Side-chain swaps in an antibody Fv modelled against glyoxylate reductase

The binder covers a surface of glyoxylate reductase from Halobacteria where strands, the end of a helix and several loops come together. All structures and effects described here are computed, by comparing predicted interfaces, and none is measured.

Target sequence, possibly a single domain of the enzyme: MRVLVTDPIADAGIERLRAAGHEVVTAYDAAGTALLDAVADADGLIVRSGTDVTEELFAAAPDLQIVGRAGIGVDNIDIDAATDHGVIVANAPEGTSAQLPNTPLE

Starting Fv: VH: EVQLLQSGAELVRPGALVKLSCKASGFSVTKLIIHWVKQRPEQGLEWFGWIFPAIGLTIYDPKFQGKASITADTSSNTAYLQLSSLTSEDTAVYYCAGMKKLYSPLEYWGQGTSVTVSS VL: DVLMTQTPLSLPVSLGDQASISCRSSQSLLLSKDNNILEWYLQKPGQSPKLLIYKASNRASGVPDRFSGSGSGTDFTLKISRVEAEDLGVYYCFQGLYYPNTFGGGTKLEIK

This is the structural model for those sequences.
Amino acid sequence: MRVLVTDPIADAGIERLRAAGHEVVTAYDAAGTALLDAVADADGLIVRSGTDVTEELFAAAPDLQIVGRAGIGVDNIDIDAATDHGVIVANAPEGTSAQLPNTPLE
Amino acid sequence: EVQLLQSGAELVRPGALVKLSCKASGFSVTKLIIHWVKQRPEQGLEWFGWIFPAIGLTIYDPKFQGKASITADTSSNTAYLQLSSLTSEDTAVYYCAGMKKLYSPLEYWGQGTSVTVSS
Amino acid sequence: DVLMTQTPLSLPVSLGDQASISCRSSQSLLLSKDNNILEWYLQKPGQSPKLLIYKASNRASGVPDRFSGSGSGTDFTLKISRVEAEDLGVYYCFQGLYYPNTFGGGTKLEIK
Repeated sequence: MRVLVTDPIADAGIERLRAAGHEVVTAYDAAGTALLDAVADADGLIVRSGTDVTEELFAAAPDLQIVGRAGIGVDNIDIDAATDHGVIVANAPEGTSAQLPNTPLE
Repeated sequence: EVQLLQSGAELVRPGALVKLSCKASGFSVTKLIIHWVKQRPEQGLEWFGWIFPAIGLTIYDPKFQGKASITADTSSNTAYLQLSSLTSEDTAVYYCAGMKKLYSPLEYWGQGTSVTVSS
Repeated sequence: DVLMTQTPLSLPVSLGDQASISCRSSQSLLLSKDNNILEWYLQKPGQSPKLLIYKASNRASGVPDRFSGSGSGTDFTLKISRVEAEDLGVYYCFQGLYYPNTFGGGTKLEIK
């Protein structure tokens, strides 16, 4: 999949994604229109705390399937918007958590 | 063009194990969520679960979780359904079906794999 | 589990008739406003199921406009305005909102 990384993560994380066969594109410090343009072709998005993932972002990313948050927490991600757009939200250090209606807490 | 090609028919004995394959072509399996669906002879469709191969996430119907194991191998662009402890109730056609995103429809269907459990 | 109840189970028609198939769910299928996670599939004899309608009312690519879906929440209808021979087979409704995902029991459209 085509994975956009908008906040700096360890080089080892980038290498693991590429080794798994993903196309990794970095756009550190992208904001506003630049962020919306960068995300338009993405299948996955990796953020930390530096990027707000909003309804506007989801609307600009019709092919987006998953947002991964490196680190703890997901408060910069609009979970209701992710659900409306069919996007899985995952937190890598704590494993995978999906924000789906009707899914039991795992 | 996304196409899902399933493995060939299986004739197996009760108590055996079978592993069915569903190979994607024209598209990376990491861009799909692959569902598995059972259809017994002259009966309806019964959903087993799905896998999102990009992250290895699976969801099962709890009624089949001990019967079915859903996996994928992204290097071969293939999803798998493993059925264990086979009985005559497992005689059916098994379909894989692909969807692009959560809450999207099952747009792509494999041709089905017939499994016959015979003593 | 969300129960999907289709009626009728068998629908004999003459070619050119209008056909109407009902699907009722035991829970609302609304994900959000106007977004029902409800699909219709046709399975012709000896074939895999094929998507006809998604989000209750949107026709899939290549599906003729004589097929229409309607309804919201728990009550859904598939209509065929003029049945053709190629429309014969078993129709299934499907909900993708709740796990386990569930199919309706099917409606066989067949010649009188």

Numbering is sequential along each chain and follows no antibody scheme. H: and L: mark the binder's heavy and light chains, and residues without a prefix belong to the target. Each step is made on, and compared with, the best design so far, called the working design.

Step 1. H:E107D shortens an acidic side chain in CDR-H3, and L:D34S removes a charge from CDR-L1. Neither original residue keeps steady contact with the target. The pair is predicted to be harmless, and the working design stands. The replacements also stay clear of the target, which probably explains the indifference, although H:Lys101 gains a contact with Gly86.

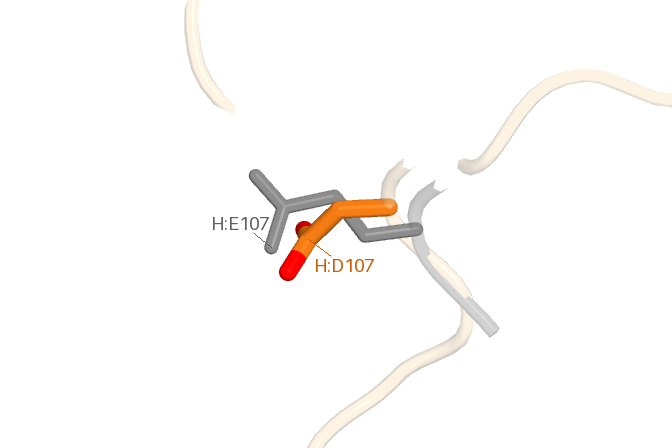
The H:E107D site, with no target residue near enough to draw; close-ups show the old side chain in gray, the new one in orange and target residues in blue. Only one of the repeated predictions is pictured each time, with dashes for its possible hydrogen bonds; the description keeps to bonds found in a majority of the models.

Step 2. H:Y103W enlarges a CDR-H3 aromatic residue that rests on Pro101. The variant outperforms in silico and becomes the working design. Tryptophan keeps Pro101, adds packing against Gly86 and hydrogen-bonds to the backbone of Thr83, while H:Lys101 also settles against Gly86. The indole likely suits this spot because it offers both a broad face and an NH donor at the helix end.

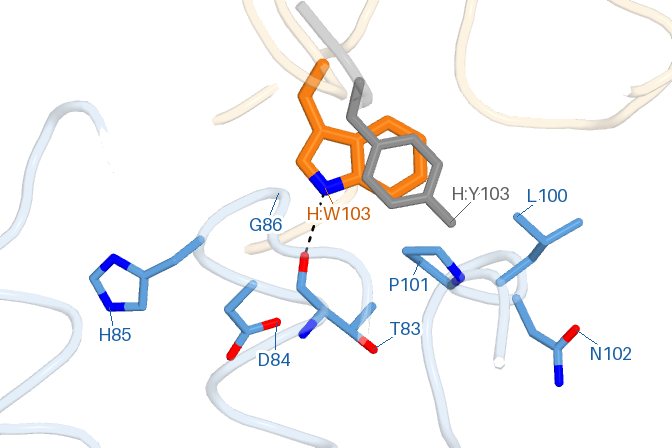
H:Y103W with Thr83, Gly86, Pro101 and neighbouring target residues.

Step 3. H:L32V trims a CDR-H1 residue that only grazes Gln65, and H:L57R puts a charge in CDR-H2 where leucine lies against Ala98 and Leu100. Together they are predicted to be harmful and are dropped. Valine still grazes Gln65, arginine keeps Leu100 but loses Ala98, and H:Leu102 slips off Pro101. A charged group may fit this nonpolar patch poorly, but the two effects cannot be separated.

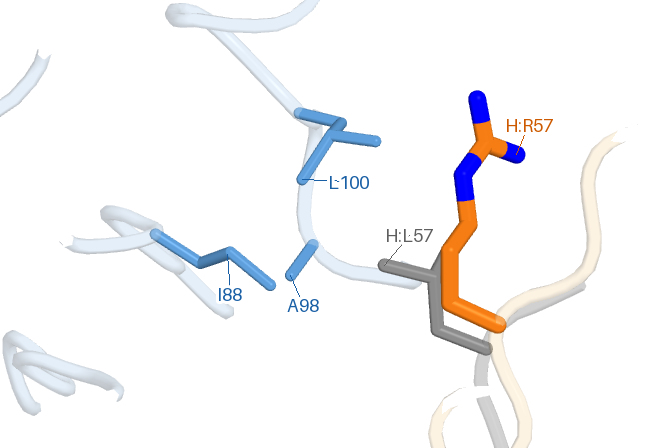
H:L57R beside Ile88, Ala98 and Leu100.

Step 4. H:K100R exchanges basic residues at a CDR-H3 position whose backbone hydrogen-bonds to Gln65. The predicted effect is neutral, and lysine stays. Arginine makes the same bond, as expected of an interaction that uses the main chain.

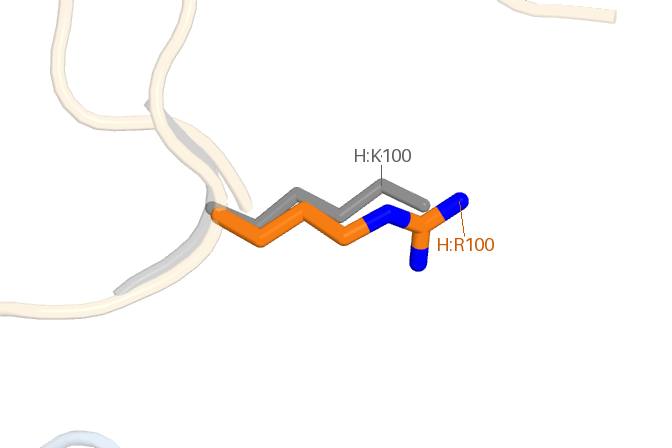
The H:K100R site, with no target residue close enough to be drawn.

Step 5. H:L102I moves the branch point of a CDR-H3 side chain that sits on Gly86, Ile88 and Pro101. This swap is predicted to be harmless but is not adopted here. Isoleucine holds Gly86 and Ile88 and gives up Pro101, suggesting that the site tolerates some variation in hydrophobic shape.

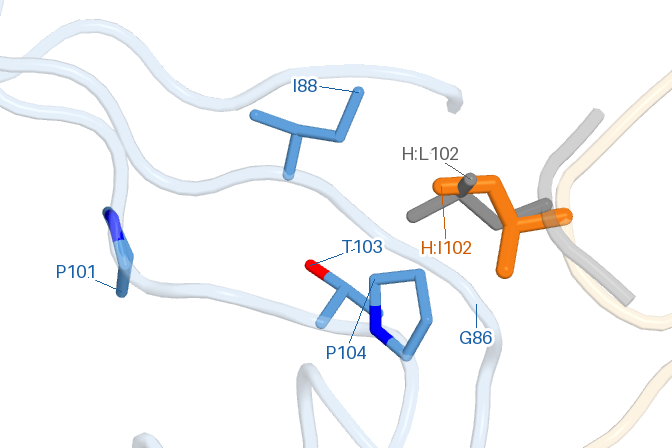
H:L102I among Gly86, Ile88, Pro101, Thr103 and Pro104.

Step 6. H:L102E places an acid at the same position, where leucine covers Gly86, Ile88 and Pro101. The variant underperforms in silico by a wide margin and is discarded. No reliable binding pose emerges, so its contacts cannot be described. The likely cause is the cost of burying a carboxylate on a nonpolar surface with no compensating charge.

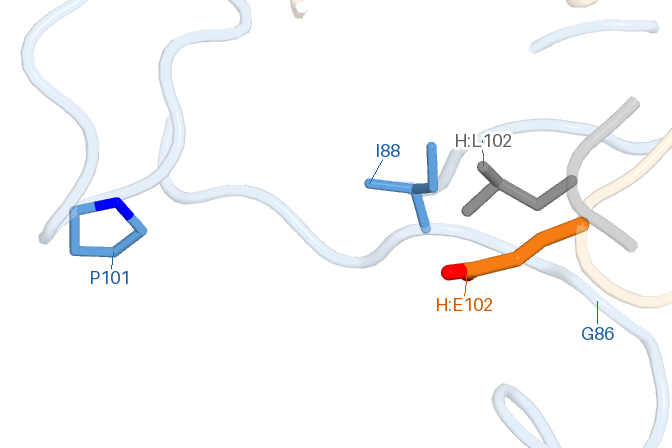
H:L102E with Gly86, Ile88 and Pro101.

Step 7. H:I33F introduces a ring in CDR-H1, where isoleucine has no lasting contact with the target. The swap is predicted to be helpful and joins H:Trp103 in the working design. Phenylalanine reaches Ile88, and its greater length probably fills space beside this hydrophobic strand residue.

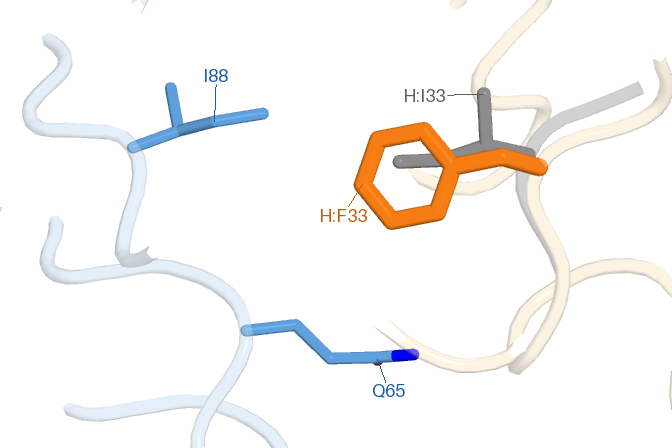
H:I33F near Gln65 and Ile88.

Step 8. H:I55V shortens a CDR-H2 side chain that leans on Ile66. The variant performs on a par in silico, so isoleucine remains. Valine still meets Ile66, which appears sufficient even though H:Trp50 loses its contact with Leu100.

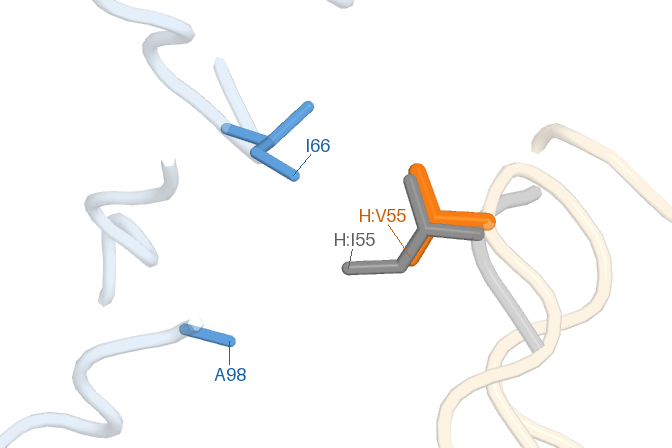
H:I55V next to Ile66 and Ala98.

Step 9. L:L31I reshapes a CDR-L1 residue that lies against Asp84. It is predicted to be harmless and is not kept. Isoleucine shifts to Thr83, and new packing appears between H:Phe52 and Met1, H:Lys101 and Leu64, and H:Trp103 and Asn102. The added contacts bring no clear predicted benefit.

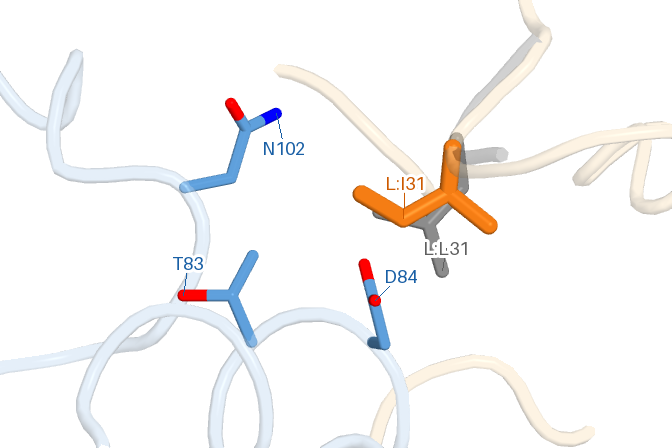
L:L31I with Thr83, Asp84 and Asn102.

Step 10. H:I59V removes a methyl group from a CDR-H2 residue touching Leu100. The effect is neutral in silico, leaving the working design unchanged. Valine no longer reaches the target consistently, H:Trp50 also leaves Leu100, and H:Leu102 leaves Pro101. These particular contacts therefore seem to contribute little.

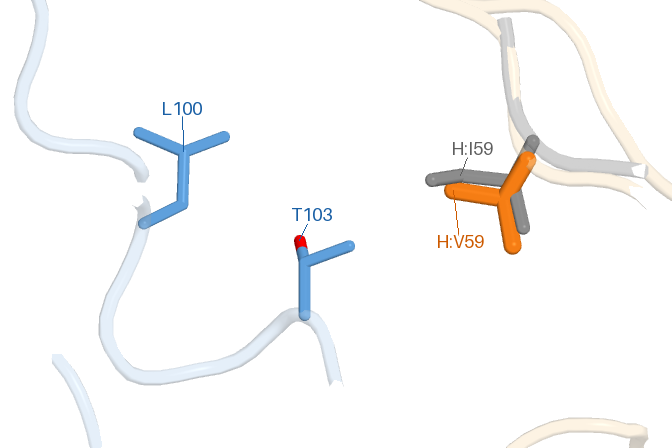
H:I59V near Leu100 and Thr103.

Step 11. H:T30H replaces a CDR-H1 threonine that hydrogen-bonds to the Met1 backbone and touches His22. It comes with L:Y99D, at a CDR-L3 tyrosine that just brushes Pro101. The combination is predicted to be very harmful and is set aside. Histidine keeps the hydrogen bond and packs against Met1 instead of His22, while aspartate skims Leu100. Such modest changes do not explain so large a loss, and neither swap can be singled out.

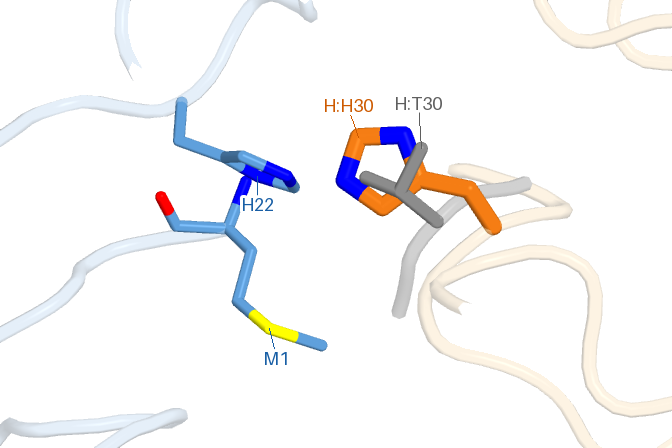
H:T30H with Met1 and His22.

Step 12. H:K31R alters a CDR-H1 lysine that packs against Met1 and Asp43, forms a salt bridge with Asp43 and bonds through its backbone to Gln65. It is paired with H:L102I, at the leucine covering Gly86, Ile88 and Pro101. This variant outperforms in silico, and both swaps enter the working design. Each new residue keeps its predecessor's contacts, although arginine comes near the like charge of Arg2. H:Lys101 gains packing with Leu64, and H:Trp103 with Asn102. Since H:L102I was neutral in step 5, arginine may be the contributor, perhaps through better pairing with Asp43, but it is not tested alone.

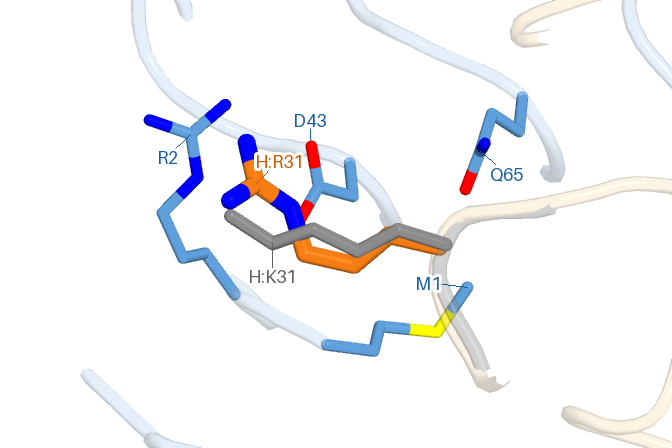
H:K31R with Met1, Arg2, Asp43 and Gln65.

Step 13. H:I102G removes the side chain lying on Gly86, Ile88 and Pro101. H:W103L replaces the indole that bonds to Thr83 and covers Gly86, Pro101 and Asn102. The pair underperforms badly in silico and is not retained. Glycine makes only a main-chain hydrogen bond with Gly86, and leucine touches only Pro101. H:Arg31 also loses Met1, and H:Lys101 loses Leu64. The combined loss of hydrophobic bulk and the Thr83 bond probably outweighs the new bond.

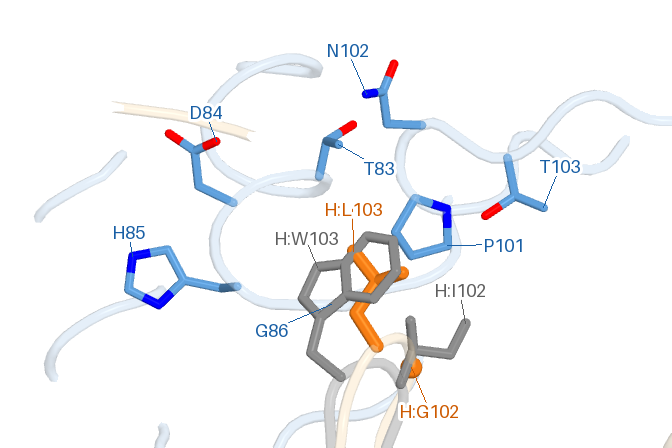
H:I102G and H:W103L with Thr83, Gly86, Pro101 and nearby target residues.

Step 14. H:F52L takes away a CDR-H2 ring packed against Gln65, Ile66 and Ile88, while H:W103F shrinks the ring bonded to Thr83 and resting on Gly86, Pro101 and Asn102. The predicted harm is large, so neither is kept. Leucine only skims Gln65 and Ile88, and phenylalanine touches Thr83 and Pro104 without a hydrogen bond. H:Thr30 and H:Arg31 lose Met1, and H:Ile55 loses Ile66. In exchange, H:Arg31 forms a salt bridge with Asp63, L:Ser32 bonds to Asp84, and L:Leu31 meets Thr83. The binder seems to shift into a poorer fit, for which either swap or both may be responsible.

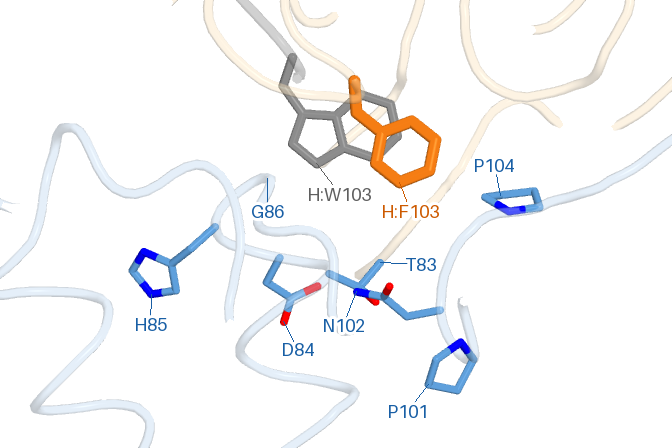
H:W103F with Thr83, Gly86, Pro101, Pro104 and adjacent target residues.

Step 15. L:Y99F removes the hydroxyl from the CDR-L3 tyrosine, which now lightly touches Leu100. The variant underperforms in silico, and tyrosine stays. Phenylalanine packs against Pro104, so the contacts offer no clear explanation. The hydroxyl, also absent in step 11, may help position the loop.

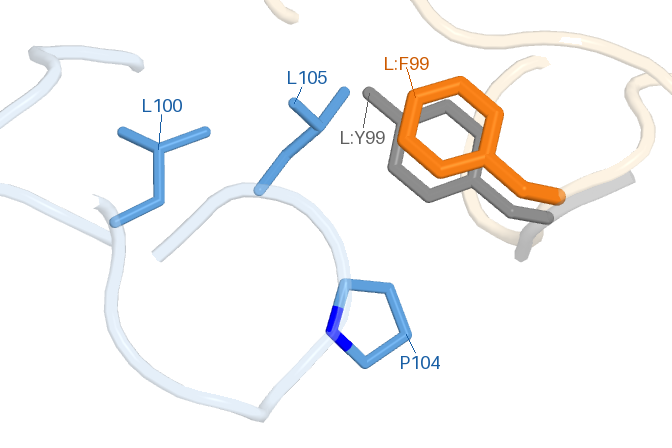
L:Y99F near Leu100, Pro104 and Leu105.

Step 16. H:L57I changes the shape of the CDR-H2 leucine resting on Leu100. The swap is predicted to be harmless and is not taken up. Isoleucine keeps that contact, and L:Tyr99 picks up Thr103. Either branched hydrophobic residue appears adequate here.

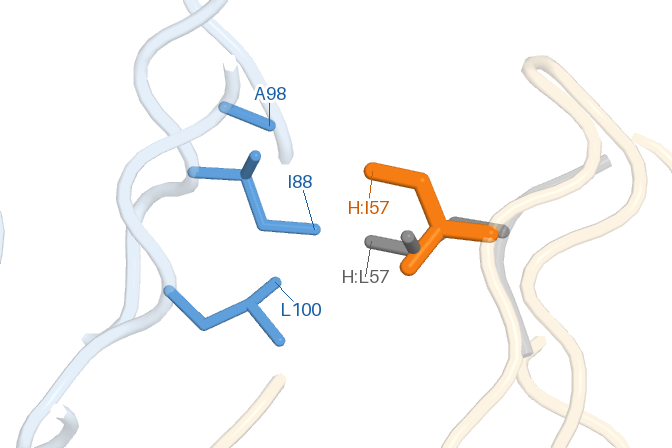
H:L57I beside Ile88, Ala98 and Leu100.

The best design overall is that of step 12, carrying H:K31R, H:I33F, H:L102I and H:Y103W. It far outperforms the starting Fv in silico, and its interface is predicted with confidence.

Final Fv: VH: EVQLLQSGAELVRPGALVKLSCKASGFSVTRLFIHWVKQRPEQGLEWFGWIFPAIGLTIYDPKFQGKASITADTSSNTAYLQLSSLTSEDTAVYYCAGMKKIWSPLEYWGQGTSVTVSS VL: DVLMTQTPLSLPVSLGDQASISCRSSQSLLLSKDNNILEWYLQKPGQSPKLLIYKASNRASGVPDRFSGSGSGTDFTLKISRVEAEDLGVYYCFQGLYYPNTFGGGTKLEIK

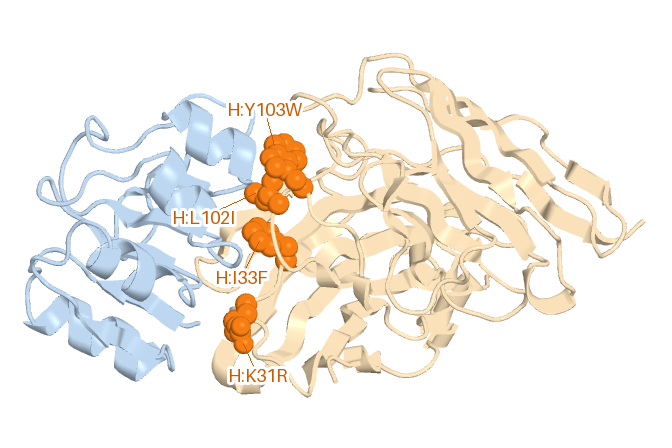
The whole final complex, with the target in pale blue, the binder in pale orange and the side chains that differ from the start as orange spheres.

The predictions favor a heavy-chain interface centred on Gly86, Ile88 and Pro101. They favor leucine or isoleucine at H:102, phenylalanine at H:33 to reach Ile88, and tryptophan at H:103 to cover Gly86 and bond to the Thr83 backbone. H:Phe52 spans Gln65, Ile66 and Ile88 and seems worth keeping, though it is never changed alone. Polar anchors border this core: a basic residue at H:31, arginine in the best design, pairs with Asp43, H:Thr30 bonds to the Met1 backbone, and H:Lys101 bonds to the backbone of Pro62, Leu64 and His85. Conservative swaps are tolerated at H:55, H:57, H:59, H:100 and L:31.

The predictions disfavor an acid at H:102 and the loss of tyrosine at L:99. On the evidence of paired swaps only, they also argue against shrinking H:52, H:102 or H:103, and against placing a charge at H:57.